# Antibody recognition of a Nif11 domain-containing protein

The target is a Nif11 domain-containing protein: MSMINQLKDVKTKDFAKHCYESSSVDKLREASEGSADQSEMEHWGLTEGQWEEAIVAALADHEAKE

The starting antibody Fv, with each chain numbered sequentially: VH: EVQLQQSGAELVRAGSSVKMSCKASGYTFTDFYMNWVKQRPGQGLEWIGYIDPEDGDTKYNEKFKGKTTLTVDKSSSTAYMQLRSLTSEDSAVYFCARQKKRRVLRALDYWGQGTTLTVSS VL: DIQMTQTTSSLSASLGDRVTISCRASQDIDYRLNWYQQKPDGTVSLLIYYFVIRKSGVPSRFSGSGSGTDYSLTISNLEQEDIATYFCQQGYSLPFTFGGGTKLEIK

This is the structural model for those sequences.
């Protein structure tokens, strides 16, 4: 089951789908290991926790596929 | 490059105290929790606690409350762990390890090389 | 406290093998499972976080899986440098707790 599909908040899930489709795995890994992106949080209306949940779900779905 | 450099091996008498250090470099010291982990010879790992270098706030494993004190010196980017009332049970390798201040990702992403403590009677 | 159990304490395998190391939590940890490698010289590194995500620089022959209480680390195409002890750790609640470790040896 996709980690993205388990996300409950609609905005968080939408951002995760965007990340999964639009960012490389390497960019997602860098994001996961770095600081939360304030611009993405503001644009998507996310808390820092929601931003992290989305990045992690998208990255986990890529890692599970490989 | 993230590095955590721990102080050298210690040989101390039972009943005394010891204070060991973990000097951080290659990142902003106050942005991450500093954790401490105990490993007895041939055994697994036990989490001791962490300290927030920003304000000195600590969380301890209940097993180590009363035994340990965690502190930091922000100006030198150094974390310290003091162990008191030493017994042979305290003989172990002690690691410092960094943790991002995140709610989902609570992993120890970089580790020091370890400090070996030997407690003699 | 959440108890983490690695029932296999040591494991022997040959170069090129696929090995799987298991880890069980005493309660659901909601994917907050991390894997660490301790080399024979004592150095410890994070390999896998959030049950499945490889840390930067970790070879793709390392993979994680699991859910709920049951998690696994798989090492495919085993190499000499993979000689180490592997620990799981839950990051779900304090105190953080570790499995007892699985020592991997190459025959």

All structures and binding effects described here are computed predictions, not experimental measurements.

## Trial 1

Heavy-chain Lys100His/Val104Arg/Leu105Lys is evaluated for binding, and the prediction is neutral. Heavy-chain Arg104 gains a salt bridge to target Glu53, and Lys105 hydrogen-bonds to the backbone of target Ser32 and Gly34. However, heavy-chain position 100 releases target Glu33, and position 105 leaves target Val56. Gains and losses appear to cancel, and the starting design remains the current lead.

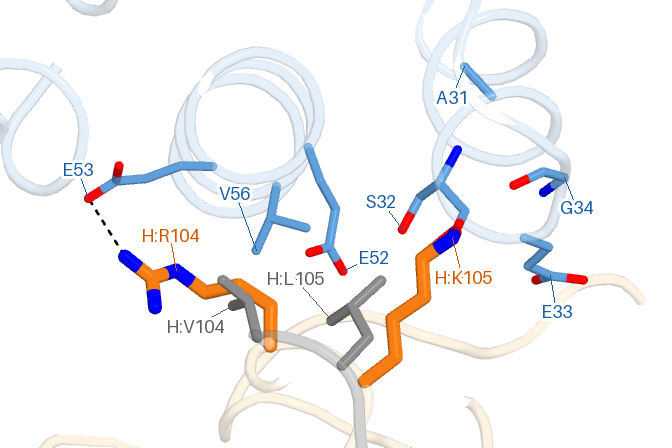
Heavy-chain Leu105Lys/Val104Arg, with old side chains gray, new ones orange, and target residues including Ser32, Glu52 and Glu53 blue. The close-ups each come from a single predicted structure, whose polar contacts are dashed; the discussion ignores those that don't recur across predictions.

## Trial 2

Heavy-chain Arg103Ser with light-chain Tyr31Lys/Ile53Arg greatly weakens predicted binding. No reliable complex emerges, so the new contacts are unknown. In the current lead, light-chain Ile53 rests against target Val56, Leu59, Ala60 and Glu63. This largely nonpolar patch may accept a charged arginine poorly, although the other replacements could contribute.

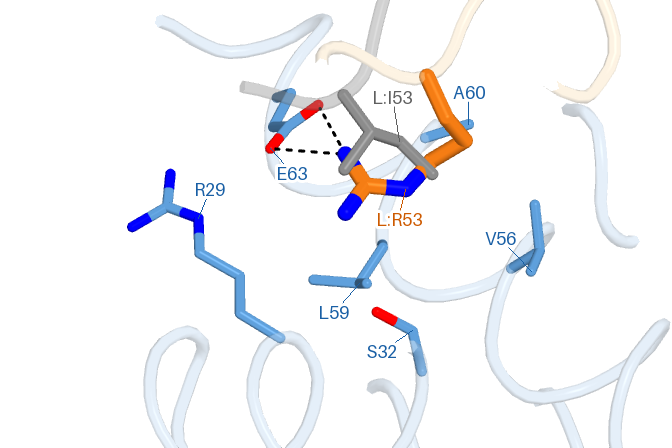
Light-chain Ile53Arg with target Val56, Leu59, Ala60 and Glu63.

## Trial 3

As a result of light-chain Tyr31Asn/Tyr50Asp/Phe51Leu/Ile53Pro, much predicted affinity is lost. The antibody can no longer be placed with confidence. All three replaced aromatic rings touch target Met3 in the current lead, while light-chain Tyr50 and Ile53 cover target Val56 and Ala60. Dismantling this hydrophobic cover is a plausible cause.

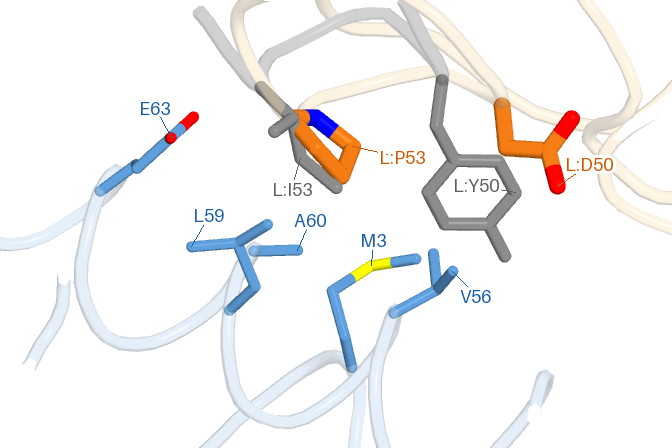
Light-chain Ile53Pro/Tyr50Asp with target Met3, Val56, Leu59 and Ala60.

## Trial 4

Light-chain Ile29Val/Val52Ile/Gly91Ser is expected to improve binding. Light-chain Ile52 meets target Ala60, Glu63 and Ala64 as valine does, perhaps filling the space better, while the other two positions make no lasting contact. Elsewhere, heavy-chain Arg102 gains a salt bridge to target Glu48, and light-chain Ser56 reaches target Arg29. No replacement can be credited alone, and all three enter the current lead.

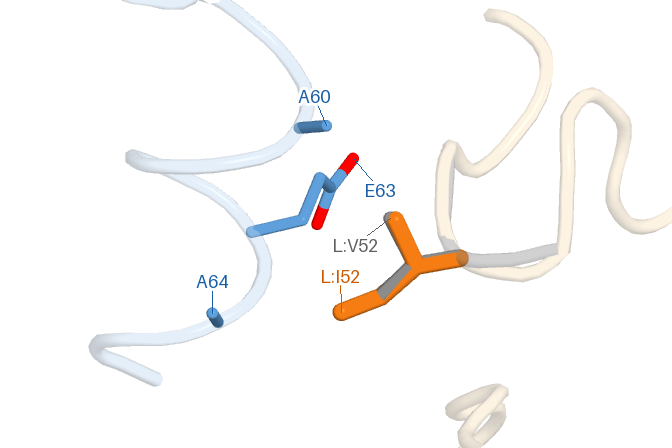
Light-chain Val52Ile with target Ala60, Glu63 and Ala64.

## Trial 5

The heavy-chain Tyr33Leu/Lys100Ile/Lys101Gly/Leu105Pro variant is set against the current lead, and its modelled binding is superior. Heavy-chain Ile100 stays against target Glu33 without lysine's hydrogen bond, and Pro105 gives up leucine's contacts. Heavy-chain Arg102 shifts its packing from target Glu52 to Glu48, while heavy-chain Asp31 and Phe32 settle onto target Ser35 and Gly34, respectively. Flexible glycine and rigid proline may together reshape CDR-H3 to allow this fit. The variant becomes the current lead.

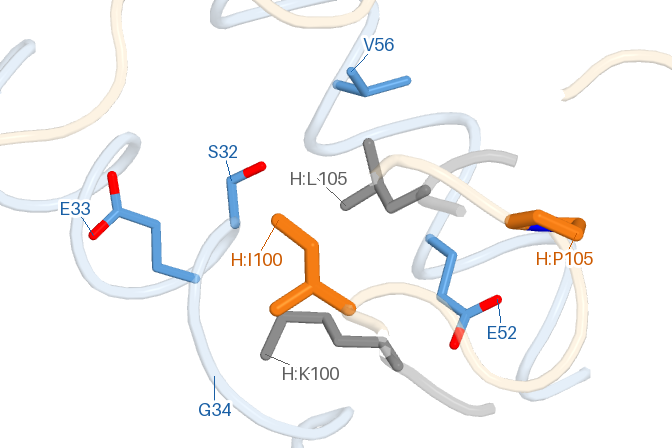
Heavy-chain Lys100Ile/Leu105Pro with target Glu33, Gly34, Glu52 and Val56.

## Trial 6

For heavy-chain Asp31Ser/Ile100Leu/Gly101Lys with light-chain Ile52Val, the predicted effect on binding is unfavorable. Heavy-chain Leu100 still touches target Glu33, but heavy-chain Ser31 loses aspartate's hydrogen bond and packing with target Ser35. Light-chain Val52 falls short of target Ala64. The two shorter side chains probably loosen separate parts of the interface.

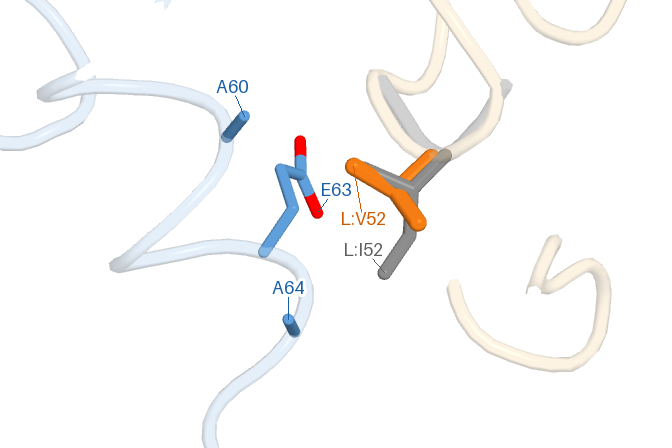
Light-chain Ile52Val with target Ala60, Glu63 and Ala64.

## Trial 7

Heavy-chain Gly101Glu/Val104Ala with light-chain Ile53Trp sharply weakens predicted binding. Without a dependable pose, explanations rest on the old contacts. Tryptophan may be too bulky for the site of light-chain Ile53, and heavy-chain Glu101 would bring negative charge near target Glu52.

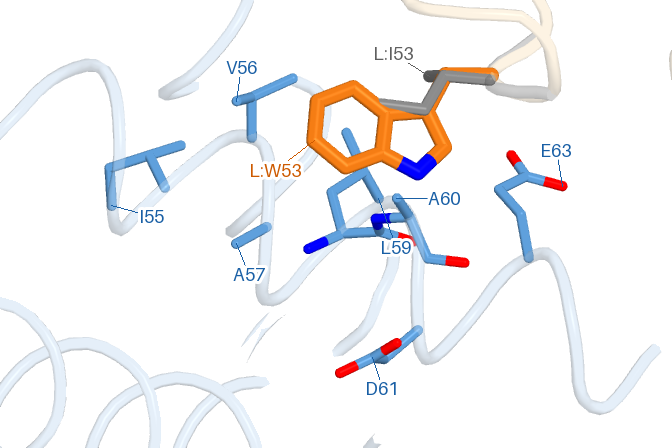
Light-chain Ile53Trp laid onto the earlier design's pose, with target Val56, Leu59, Ala60 and Glu63.

## Trial 8

With heavy-chain Leu33Tyr/Gly101Lys and light-chain Ile52Val/Ser91Gly, computed affinity falls steeply. Light-chain Val52 again misses target Ala64, and heavy-chain Asp31 and Phe32 lose their packing against target Ser35 and Gly34. Heavy-chain Arg102 regains a salt bridge to target Glu52 but loses its backbone hydrogen bond there. Light-chain Lys55 also pairs with target Glu33, so added salt bridges apparently do not make up for a poorer fit.

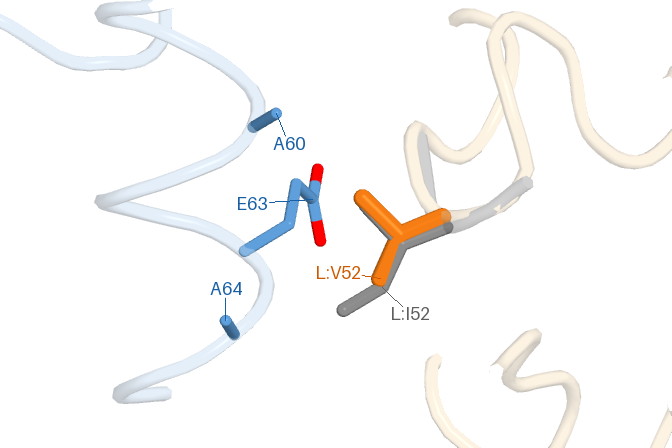
Light-chain Ile52Val beside target Ala60, Glu63 and Ala64.

## Trial 9

Heavy-chain Asp31Tyr/Arg98Leu with light-chain Tyr31Gln/Ile52Leu is expected to weaken binding greatly. The heavy-chain replacements remove hydrogen bonds to target Ser35 and the Glu33 backbone. Light-chain Gln31 only grazes target Met3, whereas light-chain Leu52 keeps isoleucine's partners. Indirect losses may matter too: heavy-chain Phe32 leaves target Gly34, and the heavy-chain Arg102 backbone releases target Glu52.

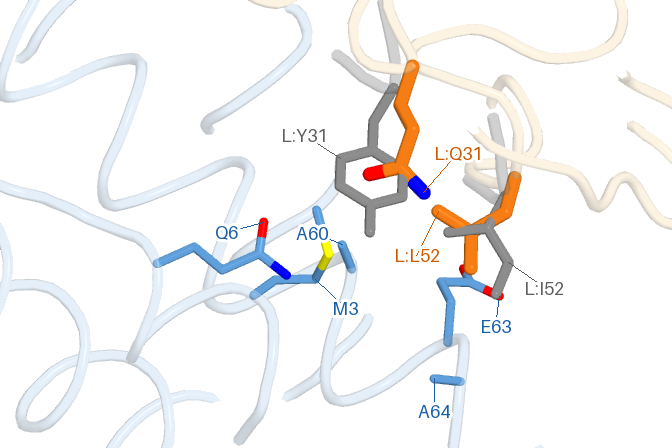
Light-chain Ile52Leu/Tyr31Gln with target Met3, Gln6, Ala60 and Ala64.

## Trial 10

Set against the current lead, heavy-chain Phe32Gln/Ile100Lys with light-chain Tyr31Ile is far inferior in modelled binding. Light-chain Ile31 still meets target Met3. Heavy-chain Lys100 hydrogen-bonds to the backbone of target Gly34, but heavy-chain Gln32 loses the ring's contact with that residue. Glycine leaves its backbone exposed, which probably suits a flat aromatic partner. Heavy-chain Asp31 also loses its packing, and heavy-chain Arg102 its backbone bond to target Glu52.

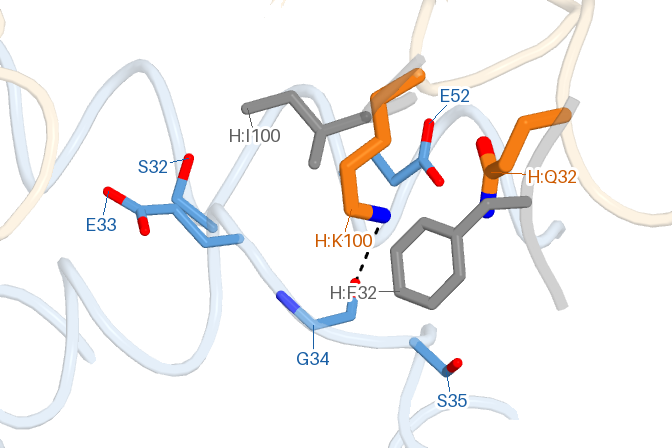
Heavy-chain Ile100Lys/Phe32Gln with target Glu33, Gly34 and Ser35.

## Trial 11

Heavy-chain Arg103Lys/Val104Tyr/Asp109Glu with light-chain Ser56Ile is evaluated, and the binding prediction is unfavorable. Heavy-chain Lys103 lacks arginine's packing and salt bridge with target Glu48. Target Glu33 loses a hydrogen bond from light-chain Ser56 and gains a like-charged neighbor in heavy-chain Glu109. New packing by heavy-chain Tyr104 and light-chain Ile56 seems insufficient to compensate.

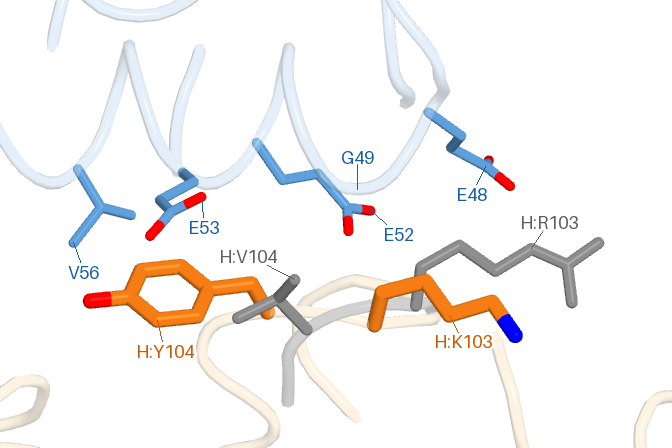
Heavy-chain Val104Tyr/Arg103Lys with target Glu48, Glu52, Glu53 and Val56.

## Trial 12

Heavy-chain Leu33Tyr/Ile100Arg/Gly101Arg with light-chain Ser91Gly weakens predicted binding. Heavy-chain Arg100 hydrogen-bonds to the backbone of target Glu33 and Gly34, but heavy-chain Arg101 finds no stable partner. Heavy-chain Asp31 and Phe32 lose their packing, and the heavy-chain Arg102 backbone again releases target Glu52. Even on this acidic surface, loop fit appears to matter more than added positive charge.

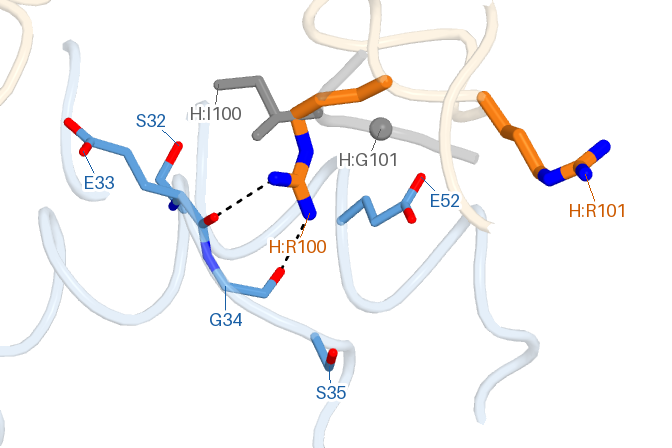
Heavy-chain Ile100Arg/Gly101Arg with target Glu33, Gly34, Ser35 and Glu52.

## Trial 13

As a result of heavy-chain Arg102Asn/Arg103Lys and light-chain Phe51Glu/Lys55Ile, a large share of predicted affinity is lost. The bound arrangement is too uncertain to read. Both replaced arginines form salt bridges with target Glu48 in the current lead, and light-chain Phe51 lies against target Met3. Removing those arginines and placing a carboxylate beside methionine could each be costly.

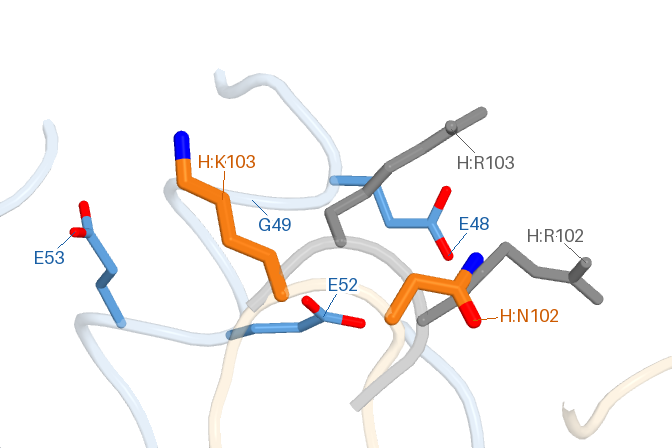
Heavy-chain Arg103Lys/Arg102Asn laid onto the earlier design's pose, with target Glu48, Gly49, Glu52 and Glu53.

## Trial 14

Heavy-chain Phe32Tyr/Arg106Asn with light-chain Tyr31Gly is expected to leave binding about as it is. Heavy-chain Tyr32 keeps a ring on target Gly34 and adds a hydrogen bond to the Glu33 backbone, while heavy-chain Arg103 pairs with target Glu53. These gains may offset the contacts given up by heavy-chain position 106 (target Ser32 and Val56) and light-chain position 31 (target Met3). The current lead is unchanged.

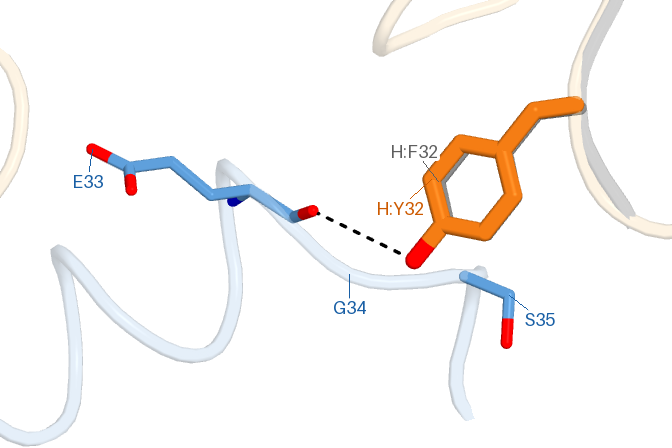
Heavy-chain Phe32Tyr with target Glu33, Gly34 and Ser35.

## Trial 15

The variant with heavy-chain Arg98Phe/Asp109Glu and light-chain Arg54Gln is essentially indistinguishable from the current lead in modelled binding. Light-chain Gln54 loses arginine's bonds to target Glu63 but keeps its backbone bond to target Arg29. Heavy-chain Phe98 gives up the hydrogen bond to target Glu33. A new salt bridge from heavy-chain Arg103 to target Glu53 may compensate. The replacements are not kept.

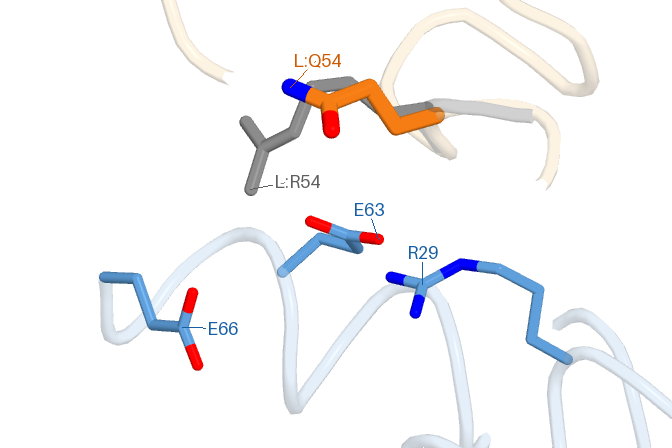
Light-chain Arg54Gln with target Arg29, Glu63 and Glu66.

## Trial 16

For heavy-chain Leu33Ala/Arg103Tyr with light-chain Tyr92Asn, the predicted effect on binding is favorable. Heavy-chain Tyr103 forfeits the salt bridge to target Glu48, yet still lies against target Glu48 and Gly49 and keeps its backbone bond to Glu52. The other two positions make no persistent contact before or after. A ring may suit the flat surface at target Gly49, but the contacts alone do not explain the gain. All three replacements enter the current lead.

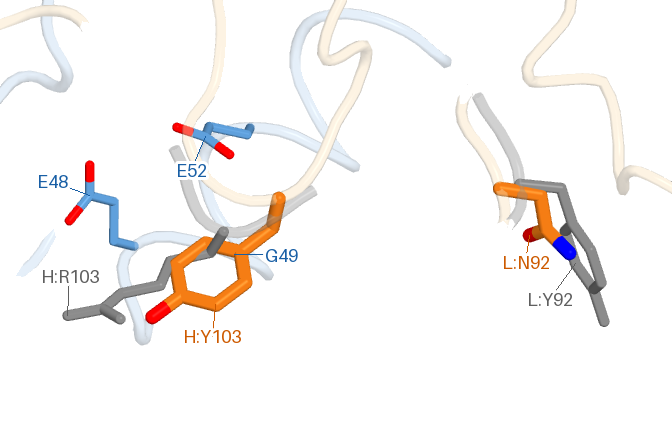
Heavy-chain Arg103Tyr and light-chain Tyr92Asn with target Glu48, Gly49 and Glu52.

## Trial 17

Heavy-chain Gly101Glu/Val104Asp with light-chain Tyr31Phe severely weakens predicted binding. The new carboxylates sit beside target Glu52 and Glu53, making repulsion a likely cause. Valine's packing disappears, as does the salt bridge from light-chain Arg32 to target Glu53. Light-chain Phe31 still touches target Met3 but has no hydroxyl to bond with target Gln6.

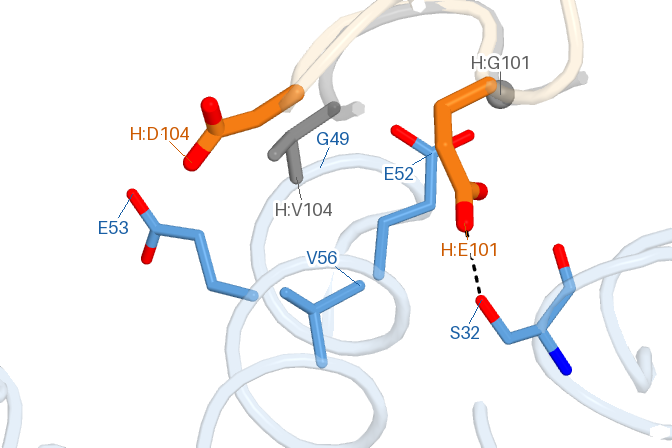
Heavy-chain Val104Asp/Gly101Glu with target Ser32, Glu52, Glu53 and Val56.

## Trial 18

With heavy-chain Asp31Tyr and light-chain Ile52Arg/Ile53Val/Arg54His, predicted affinity is neither clearly gained nor lost. Heavy-chain Tyr31 stays against target Ser35, and light-chain Arg52 keeps isoleucine's partners, perhaps through its aliphatic stem. Light-chain Val53 retains target Leu59 and Ala60, while light-chain His54 exchanges a salt bridge to target Glu63 for a hydrogen bond. Largely preserved packing may explain the tolerance. The current lead stands.

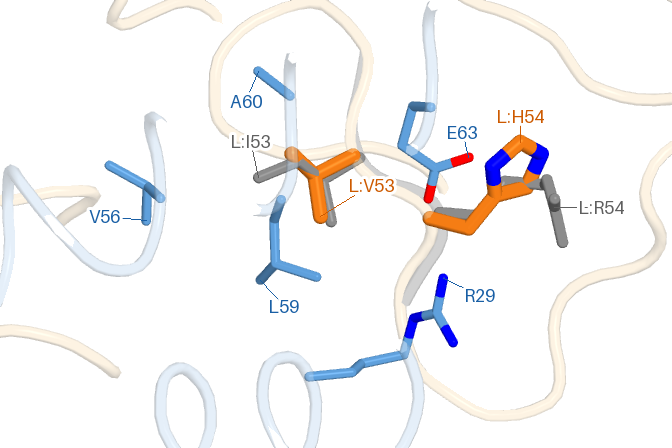
Light-chain Arg54His/Ile53Val with target Arg29, Leu59, Ala60 and Glu63.

## The final design and the target's preferences

The best design comes from trial 16 and also carries the replacements of trials 4 and 5. It is predicted to bind far better than the starting antibody, with a confidently modelled interface.

Final sequence: VH: EVQLQQSGAELVRAGSSVKMSCKASGYTFTDFAMNWVKQRPGQGLEWIGYIDPEDGDTKYNEKFKGKTTLTVDKSSSTAYMQLRSLTSEDSAVYFCARQIGRYVPRALDYWGQGTTLTVSS VL: DIQMTQTTSSLSASLGDRVTISCRASQDVDYRLNWYQQKPDGTVSLLIYYFIIRKSGVPSRFSGSGSGTDYSLTISNLEQEDIATYFCQQSNSLPFTFGGGTKLEIK

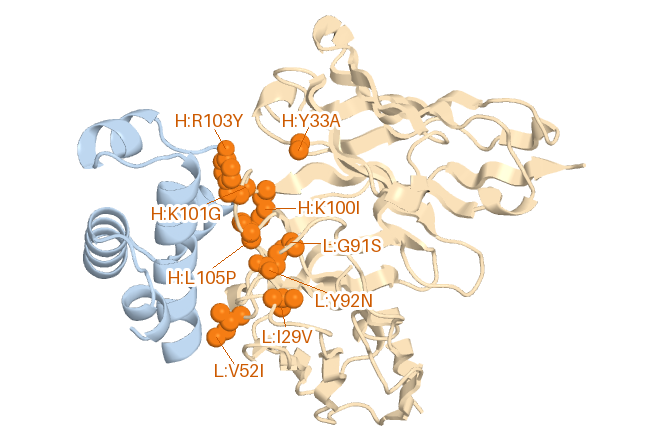
The final complex, with the target pale blue, the binder pale orange, and side chains that differ from the start as orange spheres.

Because every trial combines replacements, preferences at single positions remain inferences. On the light chain, the predictions favor aromatic residues at 50 and 51 over target Met3, and a compact aliphatic residue at 53 against target Leu59 and Ala60. Light-chain position 52 does best reaching target Ala64, as isoleucine does. Light-chain Arg32, Tyr49, Arg54 and Ser56 add polar contacts, although position 54 tolerates change.

On the heavy chain, the predictions favor close packing on the target's Glu33 to Ser35 loop, through Asp31, an aromatic ring at 32 and Ile100. They also favor heavy-chain Gly101 followed by Arg102, Tyr103 and Val104, whose backbones bond to target Glu52 while the arginine pairs with target Glu48.

The predictions disfavor acidic residues at heavy-chain 101 and 104, and arginine, proline or tryptophan at light-chain 53. They likewise disfavor extra positive charge that comes at the expense of loop packing and backbone hydrogen bonds.